The surface this nanobody covers on the ATP synthase epsilon chain from Peptoniphilaceae has two parts. One is a patch of strands and loops, offering hydrophobic side chains and exposed backbone. Beside it lies a helical region, where a leucine and a tyrosine sit among charged residues.

The target sequence: MIDLRLVTPYADGFEQQVDKIIVRGIMGDMMLMKGTAPIVTPLAYDAVRIFENGQEKKAVVHGGYVSMQNDVCTIATTAFEWTDDIDRERAEAAKKRAEEELKATESKERIKEAQLALYRALARLRHGRRR

The starting nanobody: QVQLVESGGGLVQPGGSLRLSCAASGFIASIFAIGWYRQAPGKQRELVARFDIIGNTNYADSVKGRFTISGDNAKNTVYLQMNSLKPEDTAVYYCNADALNFTSPPETESYWGQGTQVTVSS

The predicted pose of the binder on its target:
């Protein structure tokens, strides 16, 4: 079992004992479980897979990093969202808005903001449930 | 600040192989993309292979099937396996990382290594 802590600046955190997690680092997937050596590494805009008692839950994280030490795993991210809670229509609208901003803007700062918004929307669309 | 250190370049015959390494250090927690670019003399710098912000790999068409990007998240090290090398692959290969800089306002910033020379010659 590991102590999983998910923290964001905007919502109450999530803390739970779990068996293992699979996260997507910027250079590929990695598994974190009891006895994992200390690590700090950035996370991609993608899913975290959380395993407890034979059950899997998935959440999308929007970048940030994972830190693991002494079987305490902390994910720091600007937002996380359970895949069952993703609103695909809102994510599609956000994608289109970001694409339009990328075509229209001349601002270097706004281009980078629009790129990040696009990738947040794409992560939601990759993992959001279809109904 | 992020520091990137490349290694593994050299001289190789056509058809040969090389493996490049790039170790990232410093304030690496804010990195959201990392990969390899190259620049031949008199040419513009071009993408070779890169992990994008969602963790997928992207390759230049000219290297697909011959080059493979990989990484070790625990070591914050990215690799480029280069197989079936051709004379046109001769270039300085640069490691690049994009990271979020927490200034006011926040900005993205690109970091570059010093480069490692790859020469493919008969």
């Amino acid at each position: 079992m590991i102590d999983l802590r998910l923290v964001t600046p905007y919502a109450d955190g999530f803390e739970q004992q779990v068996d293992k997690i699979i996260v997507r680092g910027i250079m590929g997937d990695m598994m974190l479980m009891k006895g994992t050596a200390p690590i700090v590494t950035p996370l991609a805009y993608d899913a975290v897979r959380i395993f407890e008692n034979g059950q899997e839950k998935k959440a999308v994280v929007h970048g940030g990093y994972v830190s693991m030490q002494n079987d305490v795993c902390t994910i720091a991210t600007t937002a996380f969202e359970w895949t069952d809670d993703i609103d695909r229509e809102r994510a599609e609208a956000a994608k289109k808005r970001a694409e339009e901003e990328l075509k229209a803007t001349e601002s270097k700062e706004r281009i980078k903001e629009a790129q990040l918004a696009l990738y947040r929307a794409l992560a939601r669309l990759r993992h959001g449930r279809r109904r | 600040q992020v520091q990137l250190v490349e290694s593994g370049g050299g001289l190789v015959q056509p058809g040969g192989s090389l493996r490049l390494s790039c170790a990232a250090s410093g304030f690496i927690a804010s990195i959201f993309a990392i990969g390899w670019y190259r620049q031949a003399p008199g040419k513009q710098r071009e993408l070779v292979a890169r992990f994008d912000i969602i963790g997928n790999t992207n390759y230049a068409d000219s290297v697909k099937g011959r080059f493979t990007i990989s990484g070790d998240n625990a070591k914050n090290t990215v690799y480029l396996q280069m197989n079936s090398l051709k004379p046109e692959d001769t270039a300085v290969y640069y490691c690049n990382a994009d990271a979020l800089n927490f200034t006011s306002p926040p900005e993205t910033e690109s970091y570059w290594g010093q480069g490692t020379q790859v020469t493919v010659s008969s």

All structures and outcomes here come from computation, and none has been measured in an experiment. Residues are numbered sequentially along each chain, without an antibody numbering scheme. Mutations are always in the binder, and each mutant is built on and compared with the template, meaning the best design so far.

The Ile54Ser, Gly55Phe and Thr108Gln mutant is predicted to be far less able to bind the target. In the template, CDR2 residues 54 and 55 both hydrogen-bond through their backbone to the target's Arg24, and Ile54 rests against its Tyr119. Thr108, in CDR3, hydrogen-bonds to target Lys112. The mutant has no reliable placement on the target, so its contacts are unknown. A phenyl ring may be too much for a site that held glycine, but any of the mutations could be responsible.

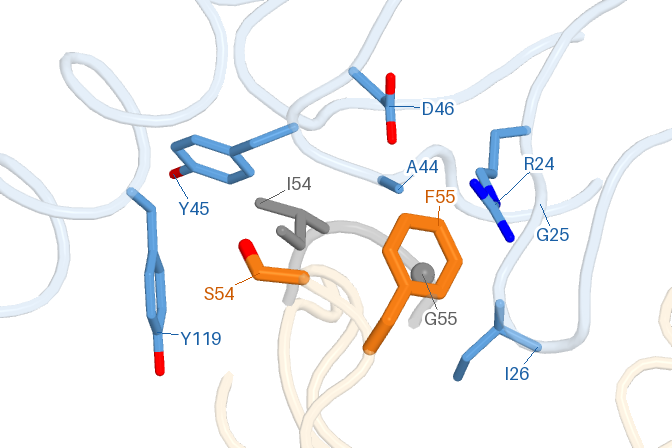
Gly55Phe and Ile54Ser, with old side chains in gray, new ones in orange, and target residues including Arg24, Tyr45 and Tyr119 in blue. Here and below, any dashes link polar atoms that lie close in one sampled model; the description keeps to bonds found in a majority of the models.

Combining Ile31Trp, Phe51Val and Gly55Phe seems to hurt predicted binding badly. Ile31 in CDR1 and Phe51 in CDR2 both lie against the target's Ile26, and Phe51 also covers its Met27. Enlarging one side chain while shrinking the other plausibly spoils the fit around this hydrophobic loop, though no trustworthy complex emerges to confirm it, and Gly55Phe is again a suspect.

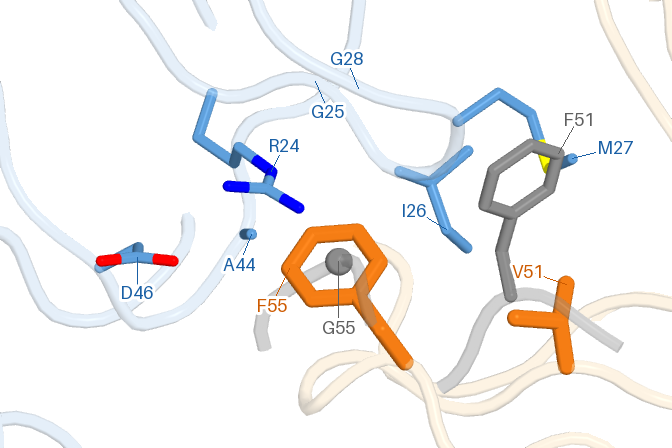
Gly55Phe and Phe51Val near the target's Arg24, Ile26 and Met27.

The binder bearing Ile54Gly and Glu107Thr is predicted to engage the target more tightly than the template does. Position 54 gives up its backbone bond to target Arg24 and now only grazes Tyr45 and Tyr119, while the binder's Asp52 gains a hydrogen bond to that same Tyr119. Removing the branched side chain may let CDR2 settle differently against the ring. In CDR3, Glu107 sits close to the target's Glu109, and a neutral threonine removes that pairing of like charges without forming a steady contact. Either effect could explain the gain, and both mutations are carried forward.

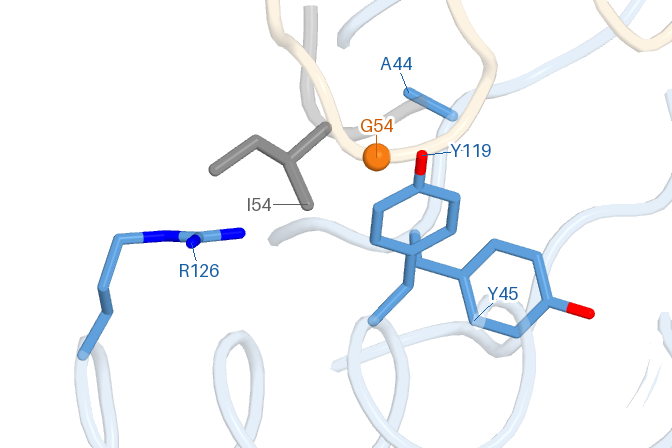
Ile54Gly beside the target's Ala44, Tyr45, Tyr119 and Arg126.

With Ile28Val, Ala29Phe and Phe51Trp, the binder is expected to bind far less avidly than the new template. In CDR1, Ile28 only brushes target Val40 and Pro42, while Ala29 sits against target Tyr65. The mutant cannot be placed with confidence. Larger rings at positions 29 and 51 may crowd sites that are already filled, and the template stays.

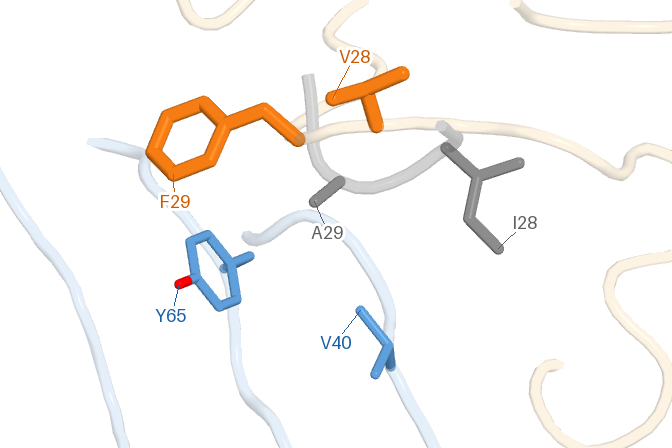
Ala29Phe and Ile28Val, overlaid on the template's pose, with target Val40 and Tyr65.

The Ile31Ala and Asp52Asn pair is predicted to leave the binder much less able to bind, and gives no dependable pose. Ile31 makes only light contact with target Ile26 and Pro42 in this template, whereas Asp52 both touches and hydrogen-bonds to target Tyr119. Asparagine keeps the shape of aspartate but loses its charge, which could weaken that bond. The loss of hydrophobic bulk at 31 may matter too.

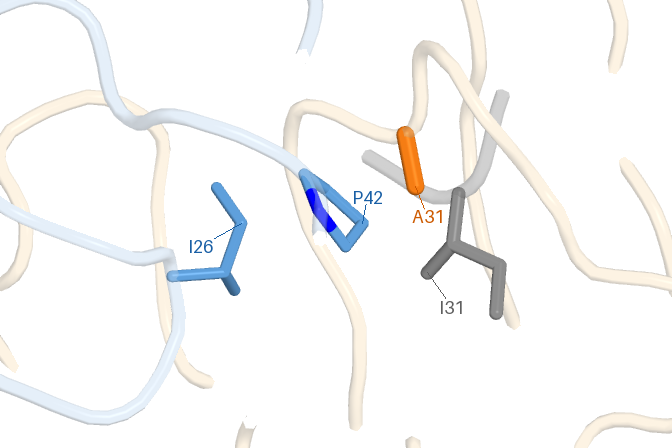
Ile31Ala next to the target's Ile26 and Pro42.

Changing CDR3 with Ala99Pro, Asn101Glu and Glu109Tyr seems to help predicted binding. None of these binder positions has a steady target contact beforehand, and Glu101 and Tyr109 still have none. Pro99, however, makes a backbone hydrogen bond to target Lys112, and Phe32 in CDR1 now nestles against the target helix at Lys112, Gln115 and Tyr119. Proline restricts backbone motion, so it may hold CDR3 in a shape that brings both loops onto the helix, although its effect is not isolated here. All three mutations join the template.

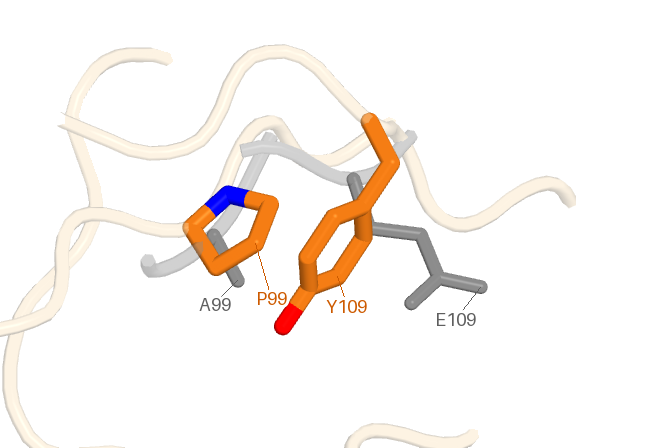
Ala99Pro and Glu109Tyr on the binder, with no target residue near enough to be drawn.

A binder carrying Asp52Phe and Gly55Arg is modelled as engaging the target far less tightly than the template. Phe52 cannot make the aspartate's hydrogen bond and hardly reaches target Tyr119. Arg55 forms a salt bridge with target Asp46, but it also presses against the target's Arg24 and Arg126, where glycine carried no charge. Framework residue Asn73 loses its packing against target Thr41 as well. The salt bridge apparently cannot pay for the repulsion and lost contacts, so neither mutation is kept.

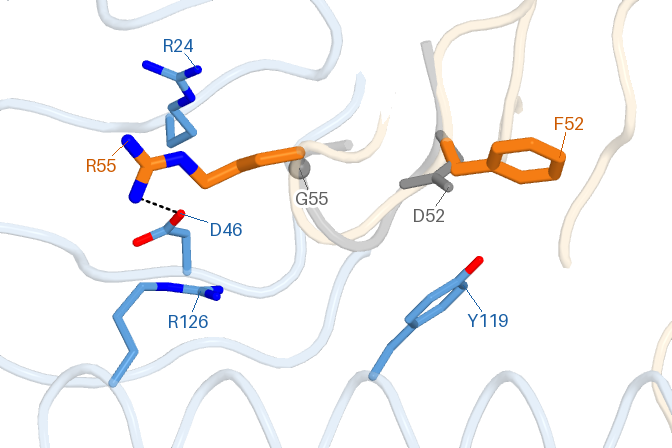
Gly55Arg and Asp52Phe among the target's Arg24, Asp46, Tyr119 and Arg126.

The binder with Ser30Gln and Ile31Leu should, by prediction, bind much less avidly than the template. Ser30 skims target Pro42 and Gly64, and Ile31 now leans on that proline. No convincing complex is found for the mutant. Glutamine may be too long for this close approach, or leucine, which branches farther from the backbone than isoleucine, may fit the proline ring poorly.

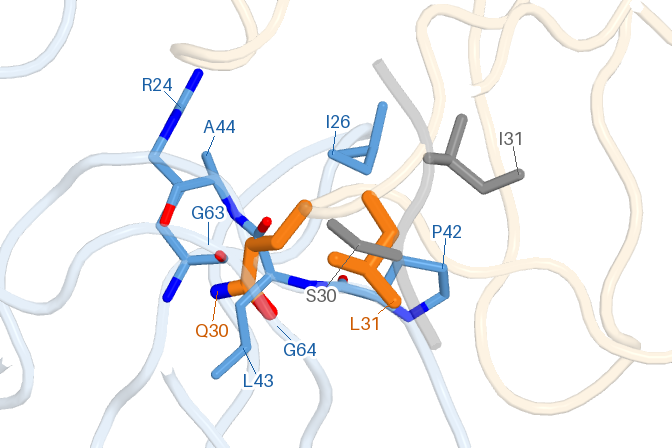
Ser30Gln and Ile31Leu, overlaid on the template's pose, near target Ile26, Pro42 and Gly64.

The Phe51Val and Gly54Asp mutant is computed to be far less able to bind, and its position on the target is uncertain. Valine probably cannot span target Ile26 and Met27 as the phenyl ring does. Gly54 lies at the edge of target Tyr45, Tyr119 and Arg126, so an aspartate might in principle pair with the arginine, but no such benefit shows in this combination.

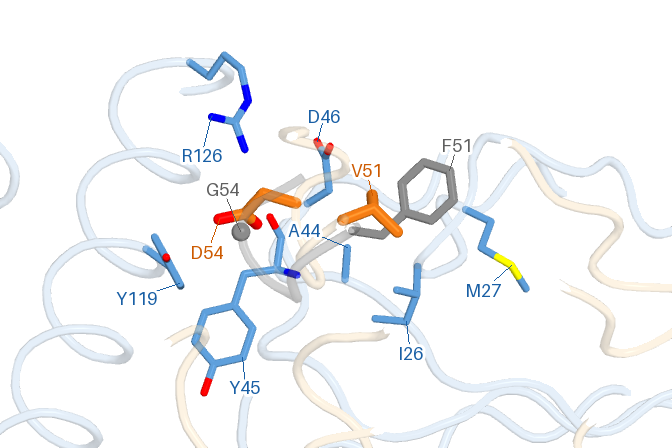
Phe51Val and Gly54Asp, overlaid on the template's pose, with target Ile26, Met27, Tyr119 and Arg126.

Pairing Phe27Val with Ile53Lys appears to do serious harm to predicted binding. Phe27 in CDR1 lies against target Tyr65. Ile53 in CDR2 tucks among target Ile26, Ala44, Tyr45 and Tyr119, while its backbone hydrogen-bonds to that of Tyr45. Lysine would put a charge into this largely hydrophobic pocket, which is usually costly. With no credible pose, that cost cannot be separated from the loss of the ring at 27.

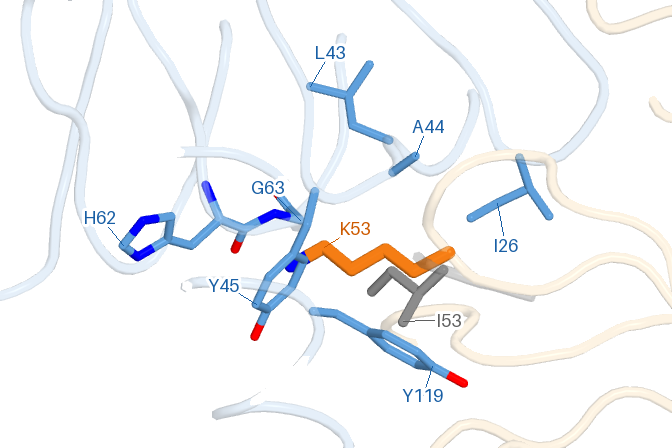
Ile53Lys, overlaid on the template's pose, among target Ile26, Ala44, Tyr45 and Tyr119.

The binder bearing Asp52Gln, Ile53Asp and Thr108Lys is predicted to hold the target far less tightly than the template does, and it too lacks a reliable pose. Thr108 touches the target's Glu109, so lysine there looks reasonable on charge alone. But the pocket around binder position 53 is again offered a charge, this time negative, and the longer Gln52 may miss the bond to target Tyr119. These CDR2 changes are the likelier causes.

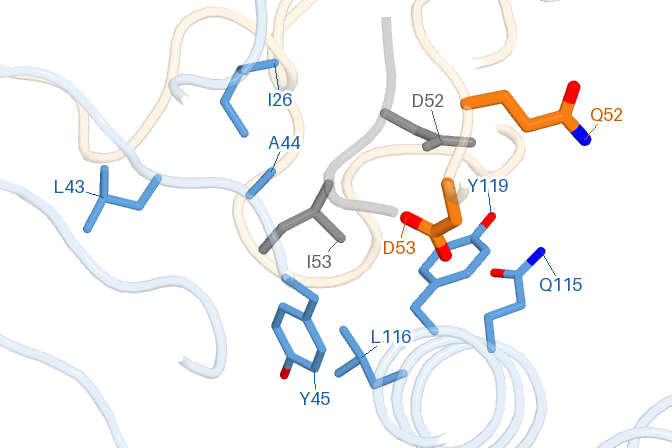
Ile53Asp and Asp52Gln, overlaid on the template's pose, near target Ile26, Tyr45 and Tyr119.

With Ile31Tyr and Leu100Asp, binding is expected to be much less avid than the template's. Ile31 meets target Pro42, and Leu100 in CDR3 meets target Leu116 on the helix. Both are hydrophobic contacts. The mutant's own contacts cannot be read with confidence, but tyrosine may overfill the first site, and a carboxylate is a poor partner for the leucine at the second.

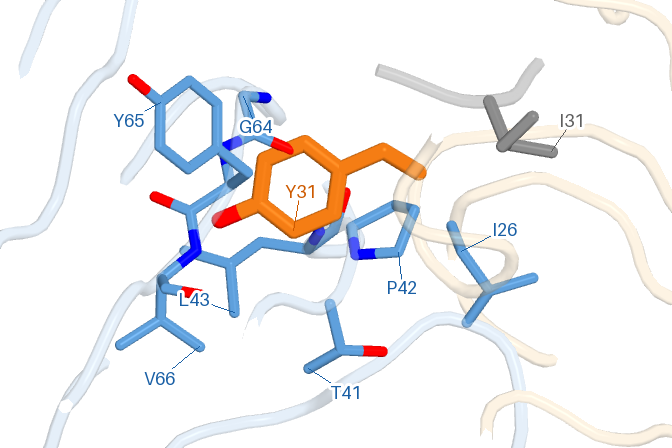
Ile31Tyr, overlaid on the template's pose, beside target Ile26, Pro42 and Tyr65.

Phe32Trp together with Ile53Leu is predicted to leave the binder far less able to bind. In the template, Phe32 fits against target Lys112, Gln115, Leu116 and Tyr119, and Ile53 touches the same tyrosine. Both mutations preserve chemical class, yet no well-defined complex results. This suggests that shape matters as well as hydrophobicity at one or both sites.

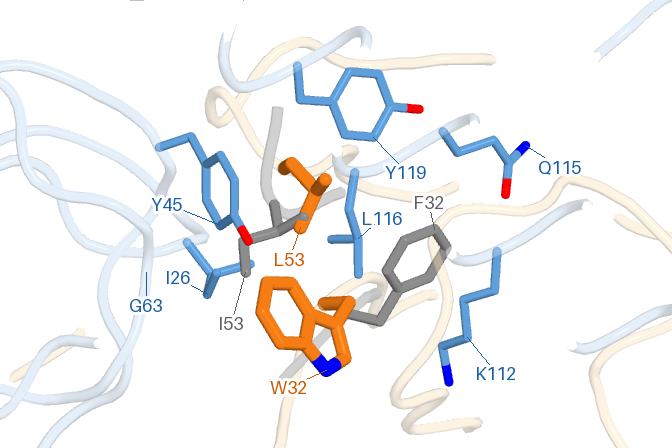
Ile53Leu and Phe32Trp, overlaid on the template's pose, with target Tyr45, Lys112, Leu116 and Tyr119.

The Gly54Ile and Pro99Ala change, which restores two starting residues, seems to hurt predicted binding greatly. Ile54 recovers its backbone bond to target Arg24 and its contact with Tyr119, and binder Thr108 returns to target Lys112. However, Ala99 makes no bond to that lysine, and Phe32 comes away from the target's Lys112, Gln115 and Tyr119. This supports a link between Pro99 and the seating of Phe32, though the two reversions are not tested separately. The template keeps its glycine and proline.

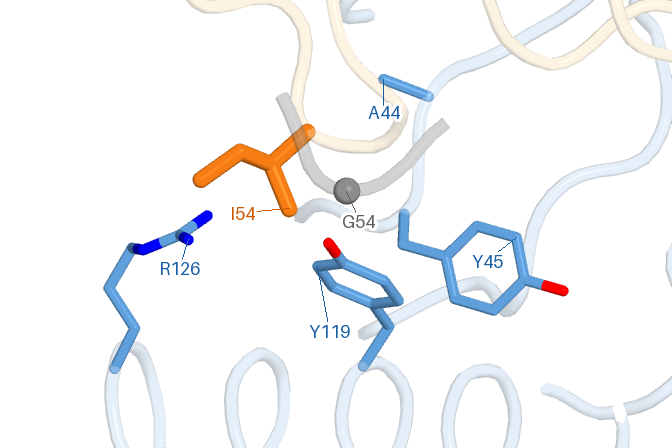
Gly54Ile beside the target's Ala44, Tyr45, Tyr119 and Arg126.

The binder bearing Phe51Leu, Ile53Val and Pro105Arg is modelled as engaging far less tightly than the template. Leu51 still reaches target Ile26 and Met27, and Val53 keeps the isoleucine's contacts except for target Ala44. Arg105 in CDR3 loses the proline's contact with target Glu109 and forms no salt bridge in its place. Elsewhere, Phe32 leaves target Tyr119, and the backbone bonds from Asn73 to target Thr41 and from Pro99 to target Lys112 disappear. Smaller side chains or a looser CDR3 may shift the binder enough to disturb distant contacts.

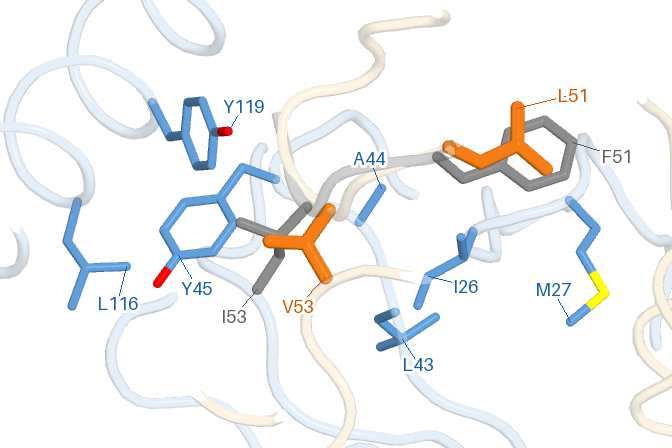
Ile53Val and Phe51Leu near the target's Ile26, Met27, Ala44, Tyr45 and Tyr119.

The binder with Ile31Leu, Pro99Tyr and Phe102Leu is expected to bind far less avidly than the template. The replaced residues meet the target at Pro42, Lys112 and Thr78, respectively, and the mutant has no clear binding position. Tyrosine could in principle make the same backbone bond as Pro99, but it lacks the ring that constrains the backbone. Either leucine could also be at fault.

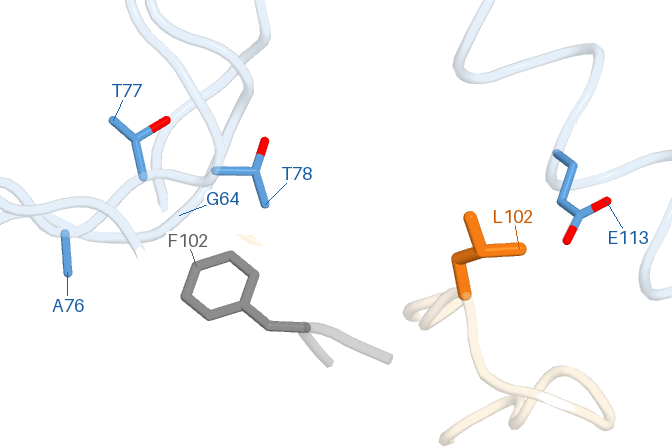
Phe102Leu, overlaid on the template's pose, near target Gly64, Thr78 and Glu113.

The Phe32Trp, Phe51Leu and Phe102Val mutant is predicted to be much less able to bind. It alters the rings that face the target's helix, its Ile26 and Met27 loop, and its strand at Thr78. Too much bulk at the first and too little at the others is a plausible reading, but there is no dependable structure to decide among them. The template is unchanged.

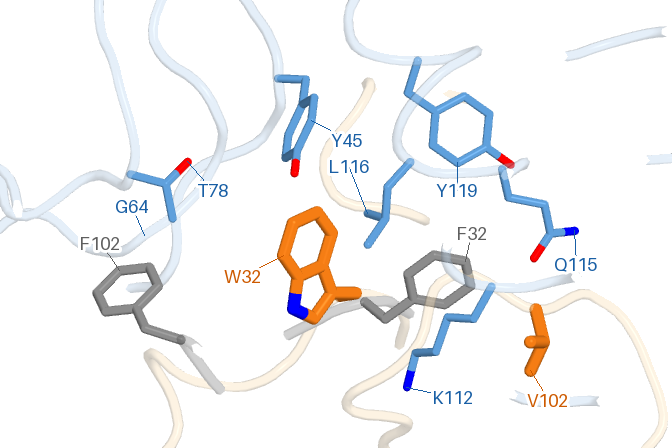
Phe32Trp and Phe102Val, overlaid on the template's pose, with target Thr78, Lys112, Leu116 and Tyr119.

The best design overall carries Ile54Gly, Ala99Pro, Asn101Glu, Glu107Thr and Glu109Tyr. It is predicted to bind far better than the starting nanobody, with moderate confidence in the modelled interface.

Its sequence: QVQLVESGGGLVQPGGSLRLSCAASGFIASIFAIGWYRQAPGKQRELVARFDIGGNTNYADSVKGRFTISGDNAKNTVYLQMNSLKPEDTAVYYCNADPLEFTSPPTTYSYWGQGTQVTVSS

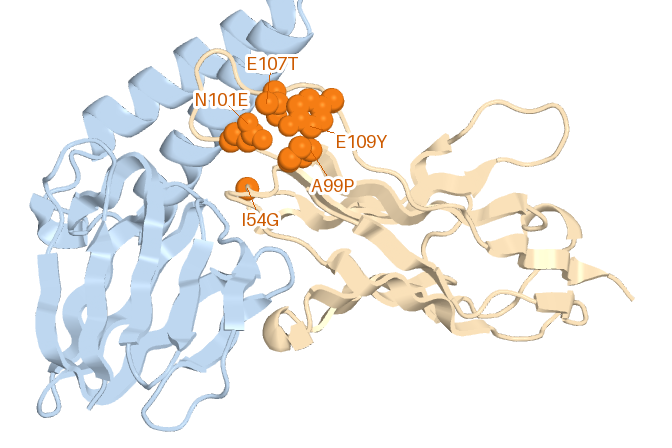
The whole final complex, with the target in pale blue, the binder in pale orange, and side chains that differ from the start as orange spheres.

On the target's strands and loops, the predictions favor closely fitted hydrophobic side chains. The binder's Phe51 covers target Ile26 and Met27, Ile28 and Ile31 meet target Pro42, and Phe27 and Phe102 rest on target Tyr65 and Thr78. Ile53 fills the pocket between this patch and the helix while bonding to the backbone of target Tyr45. The framework contributes too, though no mutant tests it: Asn73 and Asn76 hydrogen-bond to target Thr41 and nearby backbone, and Val78 touches target Met27.

On the helix, the favored binder places Phe32 against the stretch from target Lys112 to Tyr119, offers that tyrosine a hydrogen bond from Asp52, and keeps a glycine nearby at 54. Its CDR3 has proline at 99 and a neutral threonine at 107, both bonding through the backbone to target Lys112. Leu100 lies on target Leu116, and Pro105, Pro106 and Thr108 lie along the charged end of the site.

The predictions argue against a charge at binder positions 53 or 100, bulky residues at 55, and like charges facing the target's Arg24, Arg126 or Glu109. Every mutant that alters binder positions 31, 32, 51, 52 or 53 is predicted to be far worse, even when the swap is conservative. Because those mutations always come with others, the preference is clearest for keeping the group intact, and less certain for any one residue.